Substitutions in a nanobody directed at an Aureimonas lysozyme inhibitor domain

The target was a C-type lysozyme inhibitor domain-containing protein from Aureimonas.

Target sequence: MYRLFAAAILLAPVAASAAPVELDLPGQVQRTSVAYSCSDGVDRTADYINVGENSLAVVDIDGAPIVFVNVMSGSGARYAARQYVWWSKGDSVTLSDEMKTDDAPVTCTQKKA

Starting binder, a nanobody numbered sequentially along its chain: QVQLVESVGGLVQPGDSLRLSCAASGPDSSTYSIAWFRQVPGKEREFVSHINWLGNTLYADSVEGRFTISRDSAKRTVYLQMNTLAPEDTAAYYCAALDGGPFLSRNKAYYASWGQGTLVTVSS

All structures and binding effects described here were computed rather than measured.

The first trial introduced L54→A/F103→Y into the binder. L54, in CDR2, had packed against target T32 and Y48, and F103, in CDR3, against target N70 and A77. For binding to the target, the pair was predicted to be very harmful. No reliable complex was obtained, so the substitutions could not be assessed separately, and the starting design remained the template.

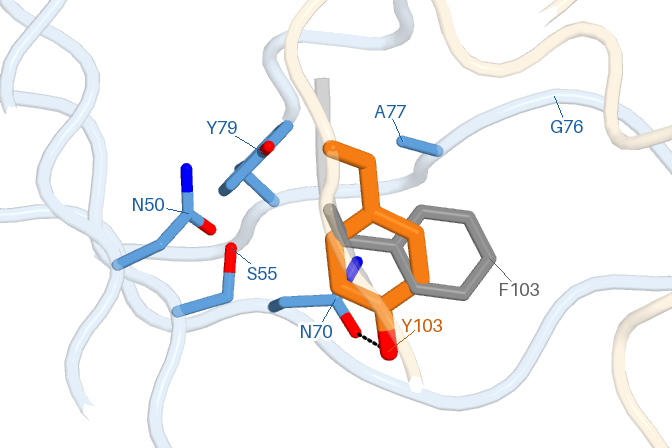
F103→Y near target N70, A77 and Y79, with the old side chain gray, the new one orange and target residues blue. Here and below, any dashes link polar atoms that lie close in one sampled model; the text goes by what most predictions agree on, which may be fewer bonds.

T31→Y altered a CDR1 residue that rested on G90 in a target loop. Our calculations indicated that it favored complex formation. Tyrosine contacted the same glycine; its broad ring may have covered the exposed backbone better, although no new partner appeared to explain the gain. This variant became the template.

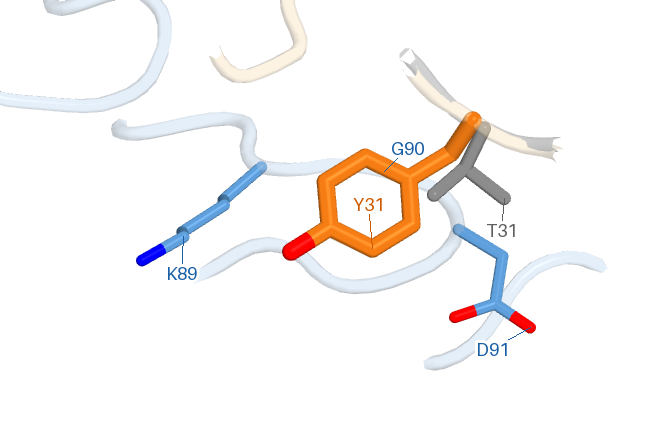
T31→Y beside target K89, G90 and D91.

N56→H/T57→H changed adjacent CDR2 residues. N56 had packed on target Q30 and hydrogen-bonded to target T32 and N50, while T57 bonded to Q30 through its backbone. The variant was predicted to engage the target more strongly than the template did. These contacts persisted and H56 also reached target R31, although binder W53 left target G90. Histidine plausibly added surface against the target strand while preserving polar bonding, but neither substitution could be credited alone. Both were carried forward.

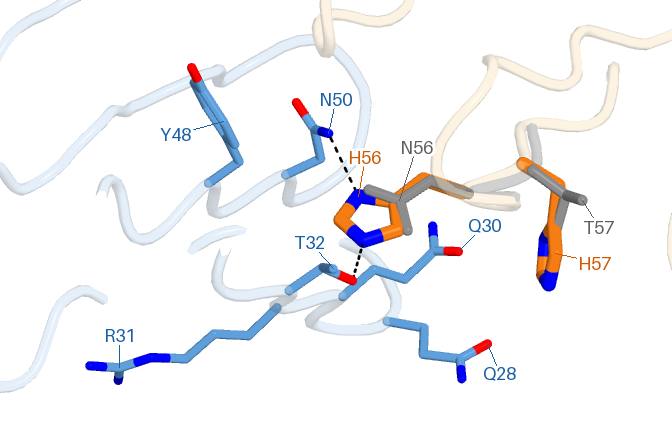
N56→H/T57→H with target Q30, R31, T32 and N50.

L98→Q replaced a CDR3 residue with no persistent target contact. For predicted binding, it was inconsequential. Glutamine likewise found no steady partner, which probably explained the indifference, and the template kept leucine.

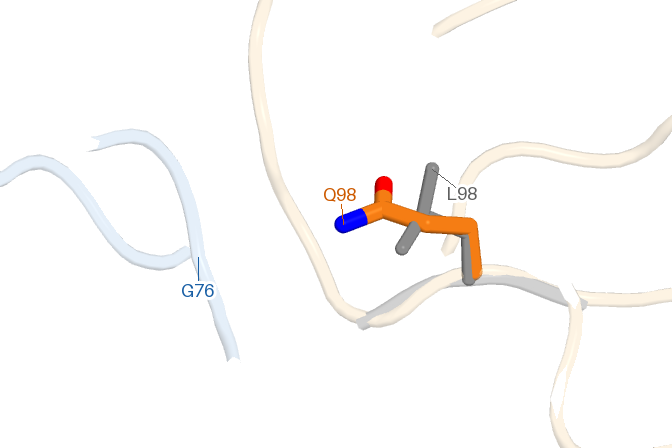
L98→Q shown with target G76.

H56→Y/P102→H modified CDR2 and CDR3 together. H56 had touched target Q30, R31, T32 and N50; P102 had packed on target Y48 and Y79, with a backbone hydrogen bond to N50. Our calculations indicated that the pair strongly disfavored complex formation. The variant could not be placed with confidence and was discarded. Crowding by the larger rings or loss of proline's rigidity might have been responsible.

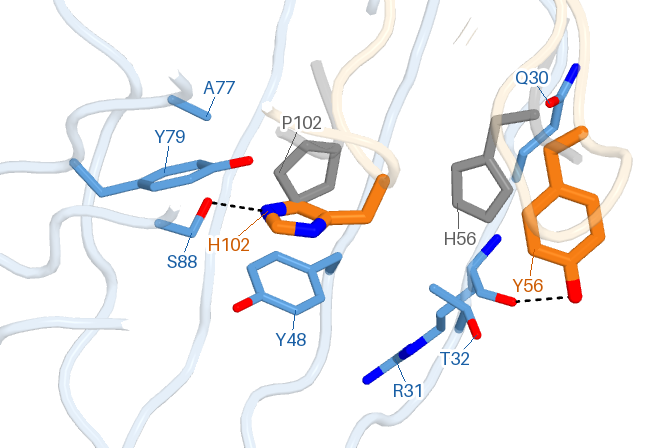
H56→Y/P102→H among target Q30, T32, Y48 and Y79.

In the H57→P/D99→P trial, both original residues had made backbone hydrogen bonds, H57 to target Q30 and D99, in CDR3, to target G76. D99 also formed a salt bridge with target K89. The modelled variant engaged the target far less strongly than the template did. It had no dependable binding pose and was dropped. Proline lacks an amide hydrogen and restricts the backbone, so it may have disrupted bonding at either site.

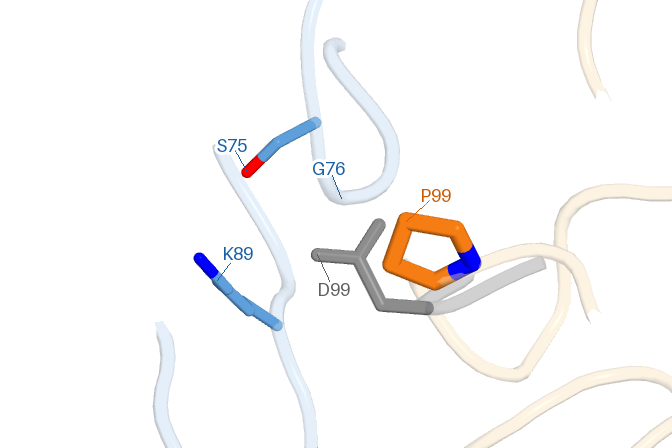
D99→P, superimposed on the template's pose, near target S75, G76 and K89.

G101→E added a side chain where CDR3 only grazed target G76 and A77. The calculated effect on binding was negligible. Glutamate packed on both residues, and binder G100 gained a backbone hydrogen bond to target G90. The cost of desolvating a charge or losing glycine's flexibility may have offset these gains. The template was unchanged.

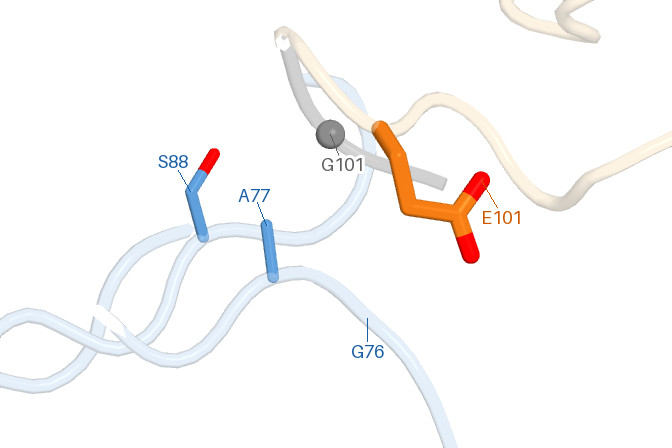
G101→E facing target G76, A77 and S88.

L104→S/S105→P changed CDR3 where L104 lay against target N50 and S105 brushed target E53. Our calculations indicated that complex formation was heavily disfavored. No credible arrangement of the complex emerged, and the pair was rejected. Lost nonpolar packing, a loop distorted by proline, or both could have been the cause.

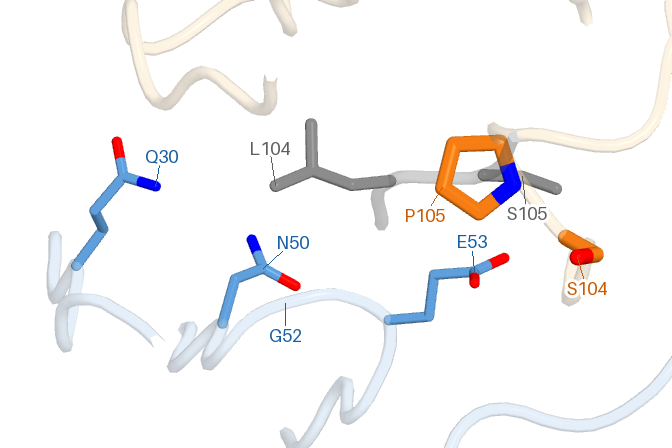
L104→S/S105→P, overlaid on the template's pose, near target N50, G52 and E53.

L104→V shortened the same leucine that packed on target N50. This variant was predicted to engage the target about as strongly as the template did. Valine maintained the contact, and binder L58 gained one with target E53. A smaller nonpolar side chain apparently sufficed, but it was not adopted.

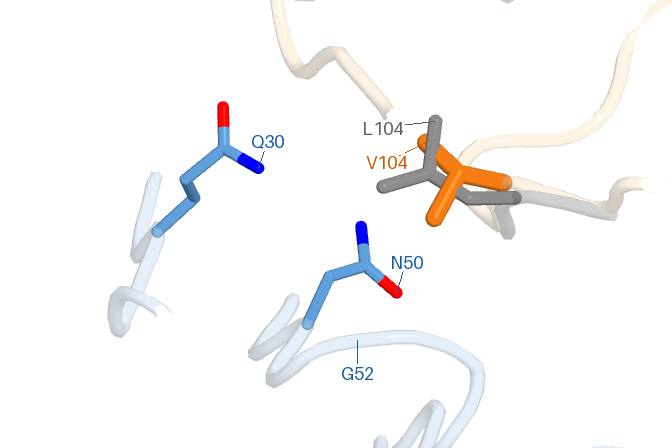
L104→V beside target Q30, N50 and G52.

H56→F replaced the histidine that packed on target Q30 and R31 and hydrogen-bonded to target T32 and N50. For binding to the target, it was predicted to be harmful. Phenylalanine touched all of these plus target Y48 and I49, but made no hydrogen bonds. The binder shifted, rearranging contacts at its Y31, W53, L58 and P102. Broader packing seemingly could not replace polar bonding, and histidine was retained.

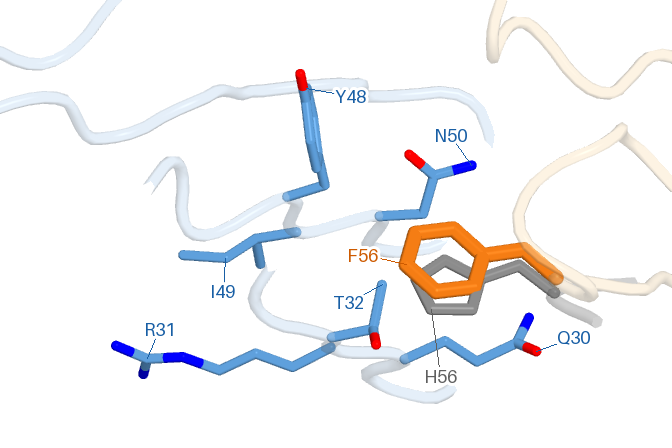
H56→F with target Q30, R31, T32, Y48, I49 and N50.

H56→L put an aliphatic side chain at the same site, against target Q30, R31, T32 and N50. Our calculations indicated that it greatly disfavored complex formation. Leucine merely packed on Q30 and T32. Binder L54 lost target Y48 and binder L58 lost target G52, despite new contacts from binder W53 and Y59. Leucine offered neither hydrogen bonds nor a flat ring, which may explain why it fared worse than phenylalanine. H56 stayed.

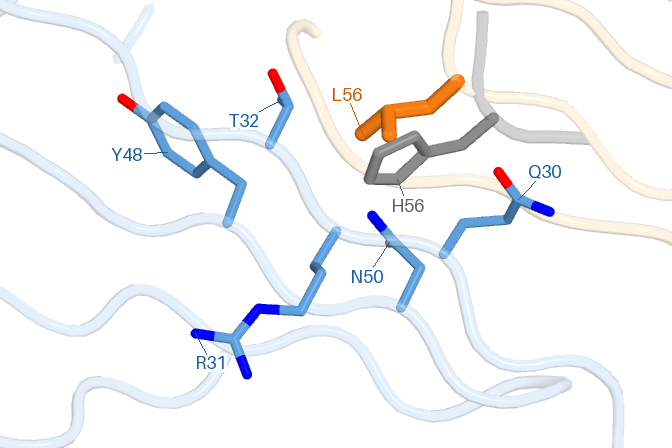
H56→L with target Q30, R31, T32 and N50.

L54→Q exchanged the leucine lying on target T32 and Y48 for a polar residue of similar size. The variant was expected to engage the target much less strongly than the template did. Glutamine kept T32 but lost Y48, and the salt bridge from binder D99 to target K89 disappeared. The target tyrosine probably needed a substantial hydrophobic partner, consistent with the earlier result for L54→A/F103→Y. Leucine was kept.

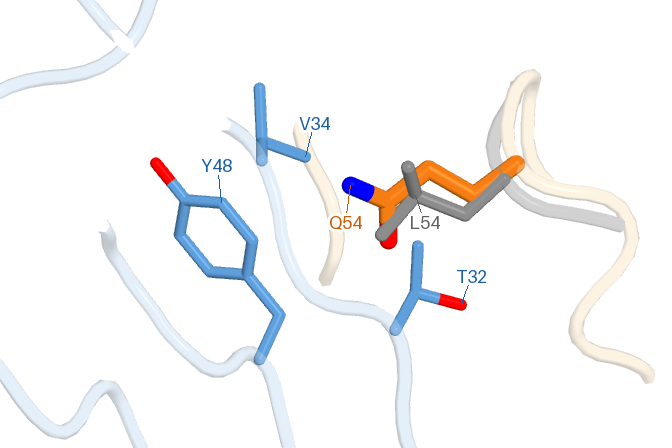
L54→Q next to target T32, V34 and Y48.

W53→N removed a large CDR2 ring that now packed on target V34 and Q110. For binding to the target, the change was computed to be inconsequential. Asparagine made only glancing contact with target G90, suggesting that the tryptophan's packing had contributed little net benefit. The template was left as it was.

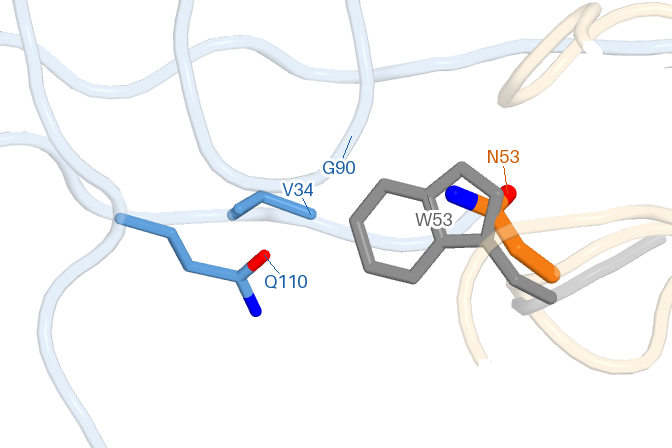
W53→N near target V34, G90 and Q110.

F103→K introduced a charged side chain where phenylalanine had rested on target N70 and A77. Our calculations indicated that it favored complex formation. Lysine preserved that packing and hydrogen-bonded to the backbone of target G76, while binder L104 gained a backbone bond to target S55. Binder D99 lost its salt bridge with target K89, and binder P102 lost target Y79. The flexible hydrocarbon chain likely stood in for the ring while delivering an amine to the target backbone. This variant became the template.

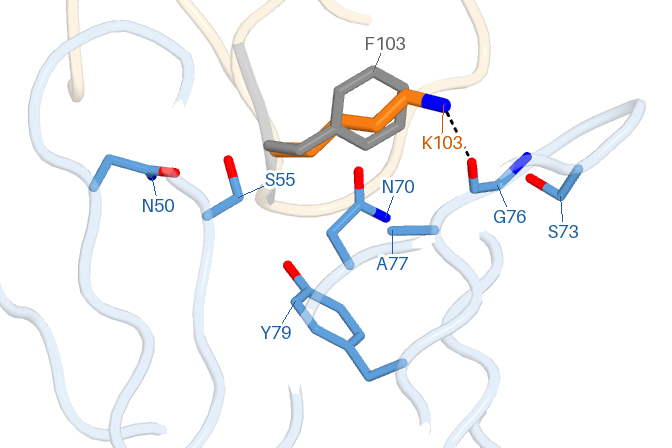
F103→K with target S55, N70, G76 and A77.

R106→F replaced a CDR3 arginine that met target E53 through packing, a backbone hydrogen bond and a salt bridge. In the model, the variant engaged the target about as strongly as the template did. Only the salt bridge was lost, implying that this charge pair added little, perhaps because water competed for it. Arginine remained.

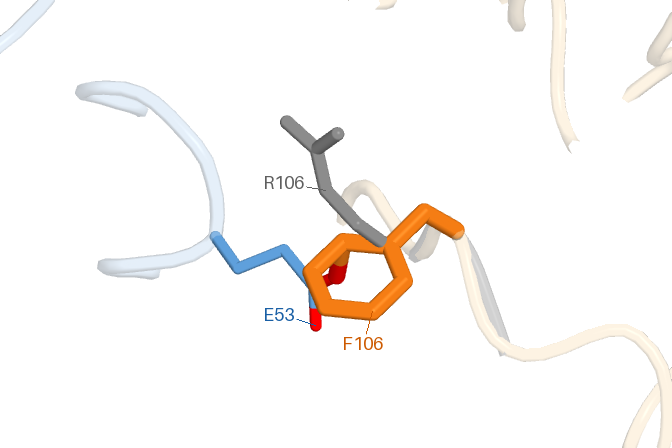
R106→F beside target E53.

Y31→E changed the CDR1 tyrosine, which in this template packed on target G90 and D91 and hydrogen-bonded to target Q110 and K112. Its predicted effect on binding was harmful. Glutamate kept only the G90 contact and brought negative charge close to D91. Binder L104 lost its bond to target S55, while binder P102 regained target Y79. Charge repulsion and loss of the tyrosine's interactions were the likely causes, and Y31 was retained.

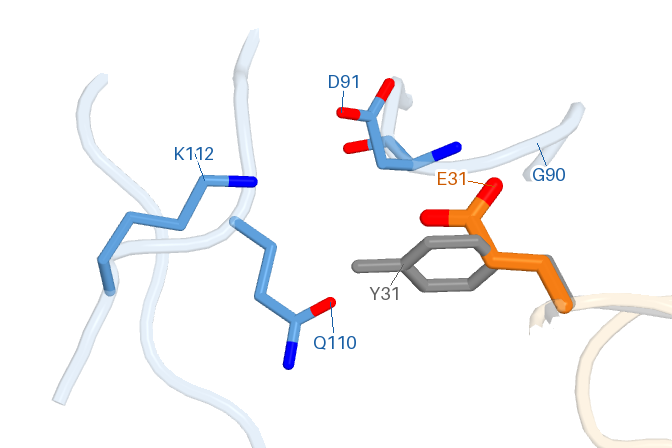
Y31→E among target G90, D91, Q110 and K112.

D99→T altered a residue whose remaining contact was a backbone hydrogen bond to target G76. Our calculations indicated that it strongly disfavored complex formation. That bond survived, although binder L104 again lost target S55 and binder P102 regained target Y79. The contacts did not explain so large a decline; aspartate may have helped to shape CDR3. It stayed in the template.

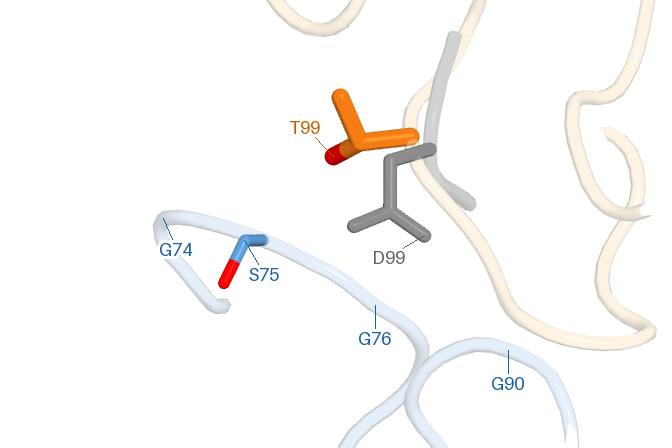
D99→T near target S75, G76 and G90.

G101→Q substituted the glycine that lay lightly against target G76, A77 and S88. The variant was predicted to engage the target less strongly than the template did. Glutamine packed on G76 and A77 and bonded to the G76 backbone, and binder D99 and G100 gained contacts with target K89 and G90, respectively. However, binder D99 and K103 lost their bonds to G76, and binder L104 its bond to target S55. Glutamine may have displaced better interactions, including the K103 bond that had been absent when glutamate was tolerated here. Glycine was kept.

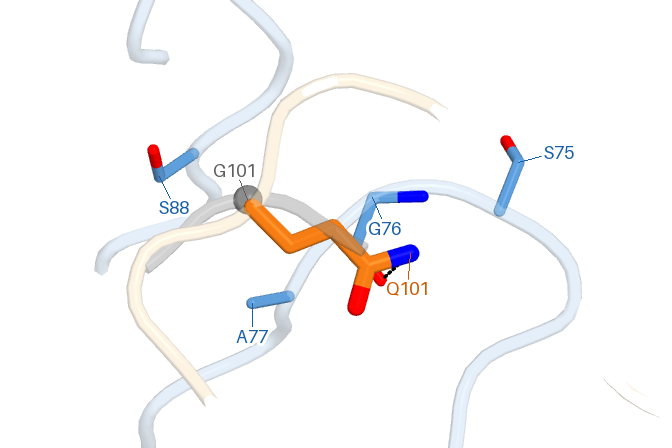
G101→Q facing target S75, G76, A77 and S88.

The best design overall carried T31→Y/N56→H/T57→H/F103→K. It was predicted to bind far better than the starting nanobody, with a confidently modelled interface.

Final binder sequence: QVQLVESVGGLVQPGDSLRLSCAASGPDSSYYSIAWFRQVPGKEREFVSHINWLGHHLYADSVEGRFTISRDSAKRTVYLQMNTLAPEDTAAYYCAALDGGPKLSRNKAYYASWGQGTLVTVSS

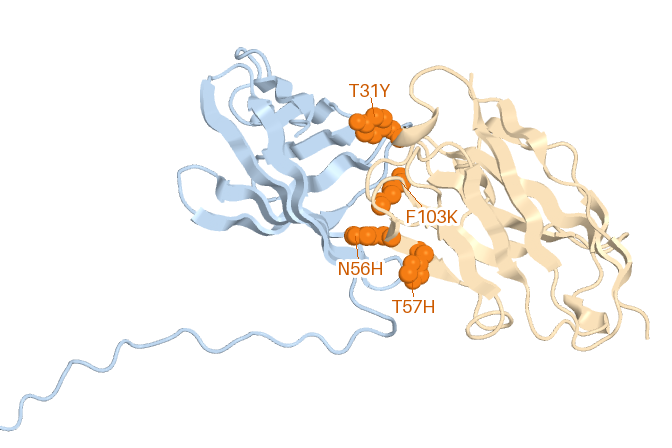
The final complex, with the target pale blue, the binder pale orange and side chains that differ from the start as orange spheres.

Taken together, the predictions favored an interface carried by CDR2 and CDR3, supported by tyrosine at binder position 31 against target G90 and D91. In CDR2, they favored hydrophobic leucine at 54 on target Y48 and a hydrogen-bonding side chain at 56 for target T32 and N50, best served by histidine in combination with H57 beside target Q30. In CDR3, they favored aspartate at 99, glycine at 101 and lysine at 103, leaving D99 and K103 bonded to the target G76 backbone. P102 packed on target Y48 but was never varied alone, and either leucine or valine suited position 104. Binder positions 53, 98 and 106 each tolerated a very different residue.

The predictions argued against negative charge near target D91, a polar residue at binder position 54, nonpolar residues at 56, threonine at 99 and glutamine alongside K103 at 101. Paired substitutions that introduced proline at backbone-bonding or adjacent positions also fared poorly. Additional contacts did not help when they came at the expense of existing hydrogen bonds.